Substitutions in an antibody Fv against a Malacoplasma 4Fe-4S dicluster domain protein

Target, the 4Fe-4S dicluster domain protein: MKTEERLLAVTDQNKCEGCKMCINVCPTNSIRIVNNKSIIDDTCIACGACVNICPKEAIDLKMVITKIDE

Starting Fv: VH: EVQLVESGGGLVQPGGSLRLSCATSGYTYEYYNLHWMRQAPGKGLEWVAGITYADSYASYADSVKGRFTISVDKSKNTLYLQMNSLRAEDTAVYYCARYNYGRRSRKGLRKMVWGQGTLVTVSS VL: DIQMTQSPSSLSASVGDRVTITCRASQDIYDNLNWYQQKPGKAPKLLIYYASTLQSGVPSRFSGSGSGTDYTLTISSLQPEDFATYYCQQAVKYLWTFGAGTKVEIK

Predicted starting complex, target first:
Amino acid sequence: MKTEERLLAVTDQNKCEGCKMCINVCPTNSIRIVNNKSIIDDTCIACGACVNICPKEAIDLKMVITKIDE
Amino acid sequence: EVQLVESGGGLVQPGGSLRLSCATSGYTYEYYNLHWMRQAPGKGLEWVAGITYADSYASYADSVKGRFTISVDKSKNTLYLQMNSLRAEDTAVYYCARYNYGRRSRKGLRKMVWGQGTLVTVSS
Amino acid sequence: DIQMTQSPSSLSASVGDRVTITCRASQDIYDNLNWYQQKPGKAPKLLIYYASTLQSGVPSRFSGSGSGTDYTLTISSLQPEDFATYYCQQAVKYLWTFGAGTKVEIK
């Protein structure tokens, strides 16, 4: 198993109110709603569409550690 | 100020190849995505291809898929469009563009910046 | 692909007129709608993004409205420099599409 640092979208759970607008703009379908909050997985391509659309400004791009399939 | 300058257009025969360049200048803190659009003579605007800055994830219009390749050289701040197997219907002015993204509260940022275009003519 | 249907294809108007251009998307685009102005031989100029947000430096006589699939560009009092072709464009998906354009001509 290998890991890498990647720039991905990350939701601030305190700001997100579950409006689902981010799901509809994600080109890679990387976003789900869990407990009325958006969660972005590692298929995200850091395009910024969800950052731009979020009415609560709950989403930012951050460097995270992800798994690489091997 | 952000500016984009296209180059590499010209006359080429059907089946030929051309590489377009788009030199970008000006920096912002916010991340951005880069795009190529085109406009055939007397016609409307058409999106051709886009690439994410962060992952270099490329997408293409169906009309160019398999023939065109978008790429970016981050060290030179230059966007490229490699066009192969050119057809008469690819004749157009090609524009590069930068789409700036960030939080809605960011003010004063030019959301979309276009270059001035470069003409590609595909003709026998 | 999201199809953008723009109407009318052309219109004639006089200086001072109120002009309305409409754009309909084939599916919900969640306000991810840009409006551009283009004059012959020039690159398009962004007027409005996110359906109703005026780009810095654009005169306040331009406004955008709408939601869902139906969007409108309004010029409240047409000026001589506003005779141009106008395009809508969806930016909801990475694969962007444009309307066919509306040519605004002097009457």

H: and L: mark the binder's heavy and light chains, and target residues have no prefix; numbering is sequential along each chain. The site centers on the target's I45–G48 loop, flanked by strand residues R6, L7, D60 and L61, helical N52 and I53, and loop residue E57. All structures and binding effects here are computed, not measured.

Following H:Y31R, H:D55Q and H:L109N, predicted binding is enhanced. In CDR-H1, H:Y31 packed against L7 and L61; arginine keeps L61, hydrogen-bonds to its backbone and forms a salt bridge with D60. In CDR-H2, glutamine trades aspartate's salt bridge with R6 for hydrogen bonds to R6 and the L7 backbone. H:109 makes no stable contact either way. The credit cannot yet be divided, and this mutant becomes the current lead.

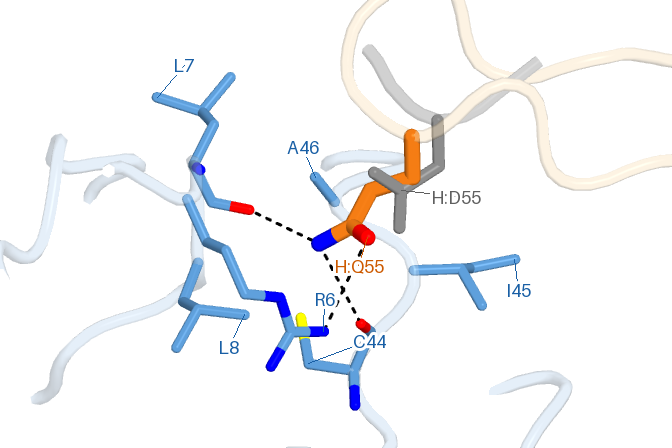
H:D55Q beside R6, L7 and I45, with the old side chain gray, the new one orange and target residues blue. In every panel, a dashed line is a polar contact in that particular model; the text goes by what most predictions agree on, which may be fewer bonds.

Against the current lead, H:Y101S with L:Y50V likely loses on binding. The CDR-H3 tyrosine lay against G48, A49 and N52, whereas serine only hydrogen-bonds to the C47 backbone. Valine brings an idle CDR-L2 position onto N52 and I53, but perhaps cannot make up for the missing ring.

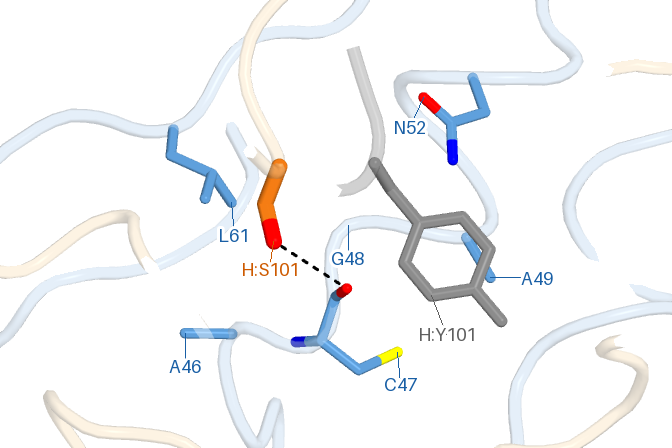
H:Y101S beside C47, G48, A49 and N52.

Think of H:T52S with L:Y50S as a large predicted downgrade. The mutant has no reliable docked arrangement to inspect. H:T52 had hydrogen-bonded to the I45 backbone and packed against I45 and C47, while L:Y50 had no stable contact. Losing threonine's methyl may matter, but either substitution could be responsible.

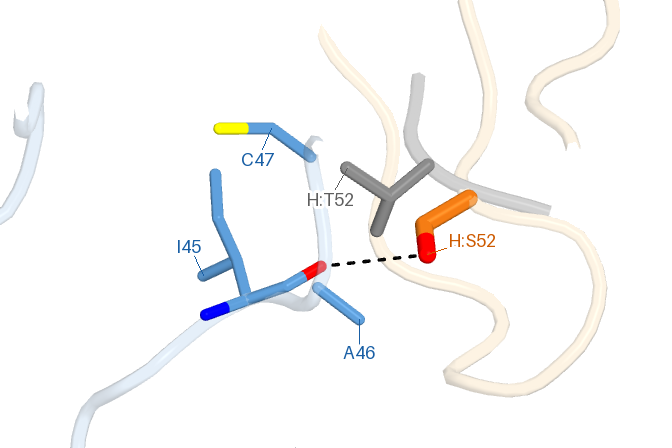
H:T52S beside I45, A46 and C47.

Under H:T52I alone, the modelled interface becomes weaker. Isoleucine still packs against I45 and C47 but cannot make the backbone hydrogen bond. Both mutants fit the idea that this position needs threonine's hydroxyl and methyl together.

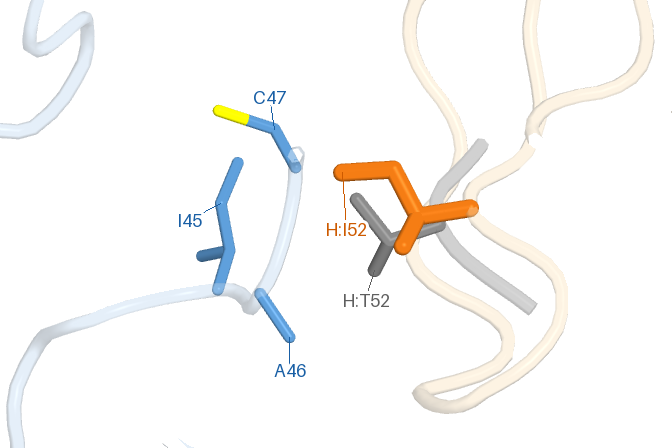
H:T52I beside I45, A46 and C47.

Once H:R103S is introduced, the predicted interaction weakens. Serine moves positive charge away from K15 and still touches E57, but loses arginine's hydrogen bond to the E57 backbone. Reach in this part of CDR-H3 seems worth more than relief from the repulsion.

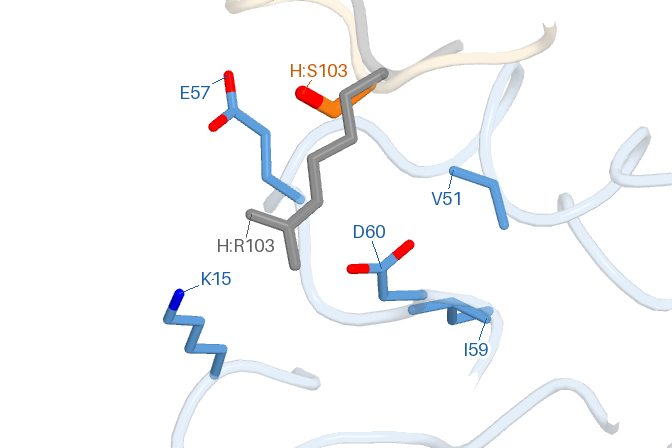
H:R103S beside K15, E57 and D60.

H:Y101K underperforms the current lead by a wide predicted margin. No dependable pose emerges. A flexible, charged lysine is presumably a poor replacement for a ring resting on the uncharged G48, A49 and N52.

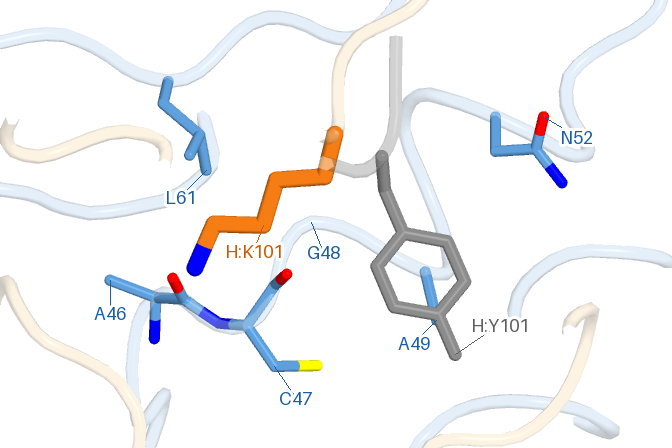
H:Y101K, laid onto the earlier design's pose, beside G48, A49 and N52.

Following H:Y57W, H:Y101L and H:R103I, computed binding is essentially unaltered. Tryptophan keeps I45 and exchanges T28 for P27. Leucine leaves the tyrosine's patch for L61, and isoleucine packs against E57 and D60 without arginine's hydrogen bond. Hydrophobic side chains seem tolerable here, though gains and losses may cancel. The current lead stays.

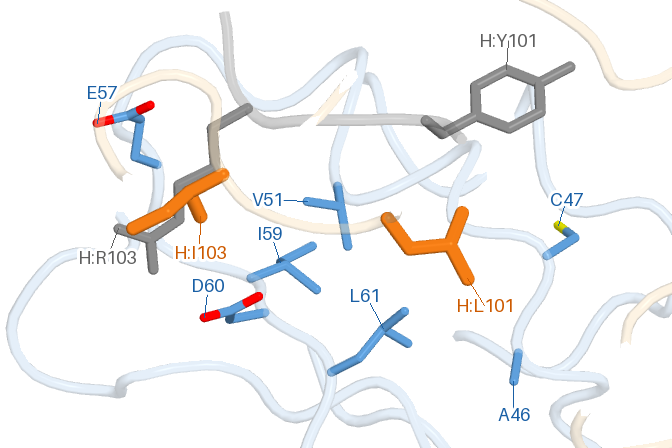
H:R103I and H:Y101L beside E57, D60 and L61.

Against the current lead, the reversion H:R31Y likely loses on binding. Tyrosine packs against L7 and L61 again, giving up the D60 salt bridge and the L61 backbone hydrogen bond. This isolates one of the opening substitutions and suggests that arginine's charge and hydrogen bonding suit this strand better than packing alone.

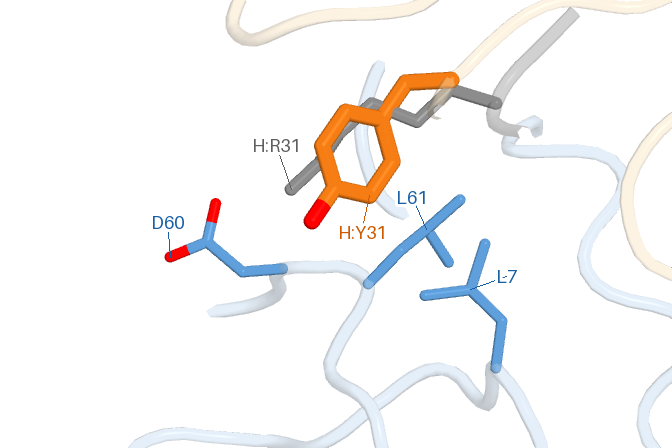
H:R31Y beside L7, D60 and L61.

Think of H:R104M as a predicted downgrade. Arginine hydrogen-bonded to the I53 backbone and packed against P55; methionine only grazes N52 and E57. It is long but has no side-chain donor, which probably matters at this helix end.

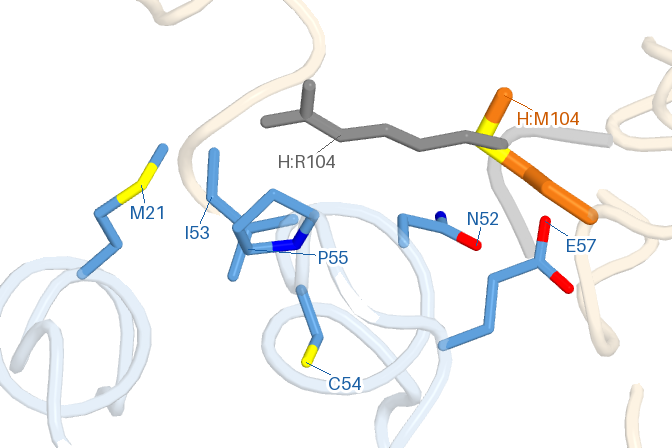
H:R104M beside N52, I53, P55 and E57.

Under H:R110S, the modelled interface becomes much weaker. The CDR-H3 arginine had hydrogen-bonded to N52, and with serine the Fv finds no convincing placement. That bond alone hardly explains so large an effect, so arginine may also support the loop's shape.

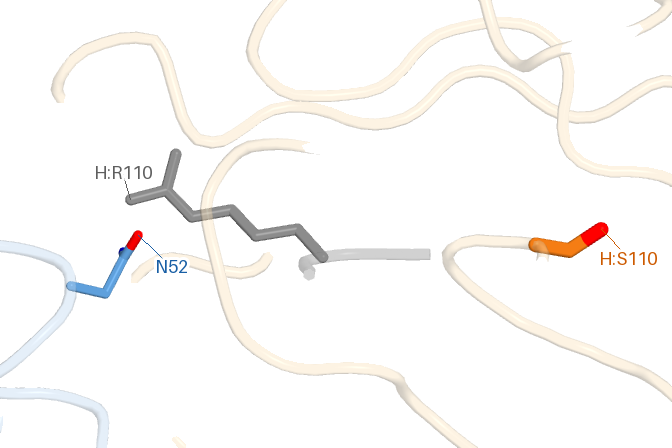
H:R110S, laid onto the earlier design's pose, beside N52.

Once L:N32F is introduced, the predicted interaction strengthens. The CDR-L1 asparagine hydrogen-bonded to N52, whereas phenylalanine packs against both N52 and I53. Covering the hydrophobic I53 is plausibly worth more than the polar contact. Nearby, H:Y101 shifts from A49 and N52 toward L61. This mutant is the new lead.

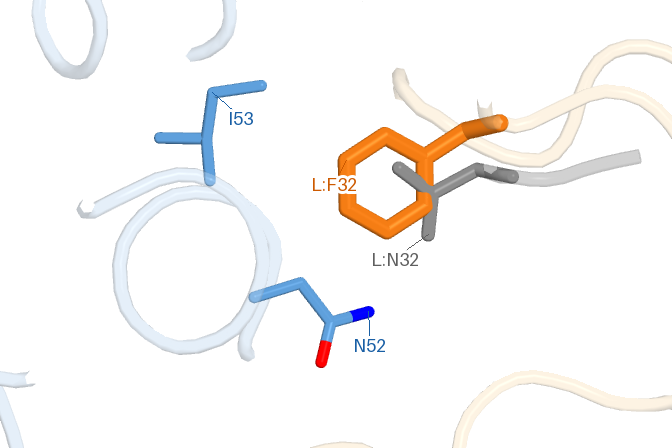
L:N32F beside N52 and I53.

The set H:R31S, H:Y57V and H:Y99F falls far below the current lead in predicted binding. Serine loses the D60 salt bridge and only brushes C47 and L61. Valine still packs against I45, while phenylalanine lacks the hydroxyl that linked H:Y99 to N52. The lost polar contacts are the likely cause, though their shares are unknown.

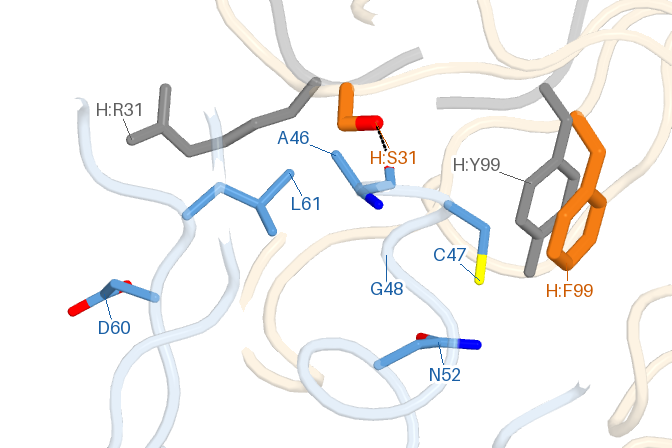
H:R31S and H:Y99F beside N52, D60 and L61.

Following L:W96T, predicted binding is enhanced. Neither tryptophan nor threonine holds a contact with the target from this CDR-L3 position, so the contacts do not explain the gain. The substitution is carried forward into the current lead.

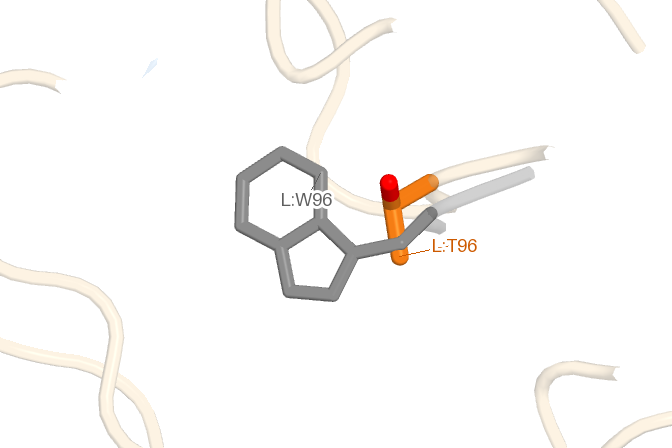
L:W96T, with no target residue close enough to be drawn.

Against the current lead, H:Q55F with H:R103S likely loses on binding. Glutamine hydrogen-bonded to R6 and the backbones of L7 and C44; phenylalanine cannot, and only skims R6, L7 and A46. Serine gives up most of arginine's packing against E57. Since H:R103S was already unfavorable alone, the cost of phenylalanine is uncertain.

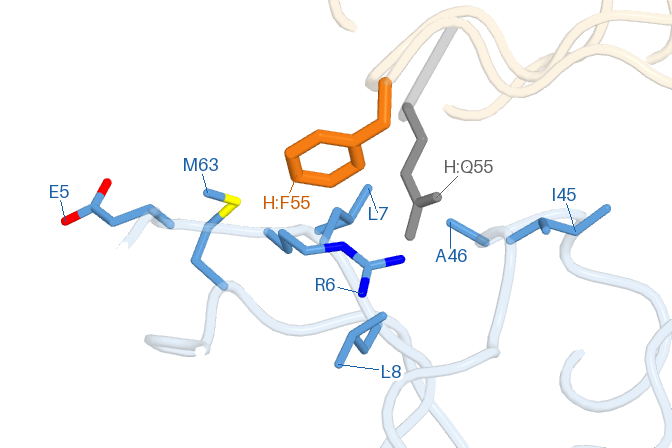
H:Q55F beside R6, L7, I45 and A46.

Think of H:Y101F with H:R103W as a predicted upgrade. Phenylalanine loses tyrosine's hydrogen bond to the A46 backbone but keeps C47, G48 and L61 and adds V51. Tryptophan removes the charge near K15, packs against D60 as well as E57, and hydrogen-bonds to the I59 backbone. It seems to offer arginine's reach without the repulsion, although neither substitution is tested alone. Both enter the current lead.

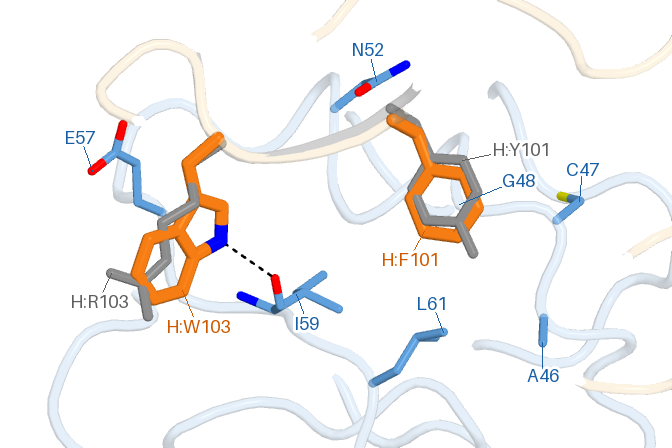
H:Y101F and H:R103W beside C47, G48, E57, I59 and L61.

Under H:G102N, the modelled interface becomes weaker. Glycine's backbone hydrogen-bonded to N52, while asparagine makes only glancing contact with V51 and N52. The neighboring bonds from H:W103 to I59 and H:R104 to E57 also disappear, suggesting that a side chain here disturbs the loop.

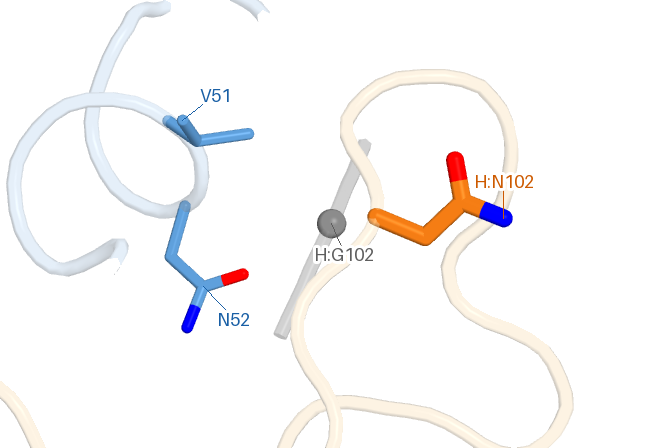
H:G102N beside V51 and N52.

The best design overall carries H:Y31R, H:D55Q, H:Y101F, H:R103W, H:L109N, L:N32F and L:W96T. It has a confidently modelled interface and is predicted to bind far better than the starting Fv.

Final Fv: VH: EVQLVESGGGLVQPGGSLRLSCATSGYTYERYNLHWMRQAPGKGLEWVAGITYAQSYASYADSVKGRFTISVDKSKNTLYLQMNSLRAEDTAVYYCARYNFGWRSRKGNRKMVWGQGTLVTVSS VL: DIQMTQSPSSLSASVGDRVTITCRASQDIYDFLNWYQQKPGKAPKLLIYYASTLQSGVPSRFSGSGSGTDYTLTISSLQPEDFATYYCQQAVKYLTTFGAGTKVEIK

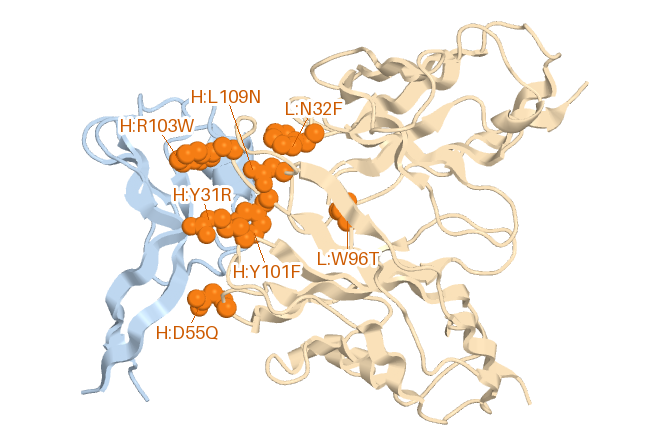
The final complex, with the target pale blue, the binder pale orange and side chains that differ from the start as orange spheres.

For this target, the predictions favor hydrophobic cover on the central loop and helix, surrounded by well-placed polar contacts. The cover comes from an aromatic ring at H:101 over C47, G48 and L61, and phenylalanine at L:32 over N52 and I53. Threonine at H:52 supplies both packing and a backbone hydrogen bond at I45. Around these, the predictions favor arginine at H:31 for D60 and a large side chain at H:103 along E57–D60, with tryptophan in the best combination. Arginines at H:104 and H:110 and glycine at H:102 hold CDR-H3 against the N52–E57 stretch. Glutamine at H:55, facing R6 and L7, and tyrosine at H:99, facing N52, are supported only by combined substitutions, and threonine at L:96 helps for reasons the contacts do not show.

The predictions argue against lysine at H:101, a side chain at H:102, and shortening H:103 or H:110 to serine. They also discourage trading the polar groups at H:31, H:52 or H:104 for packing alone.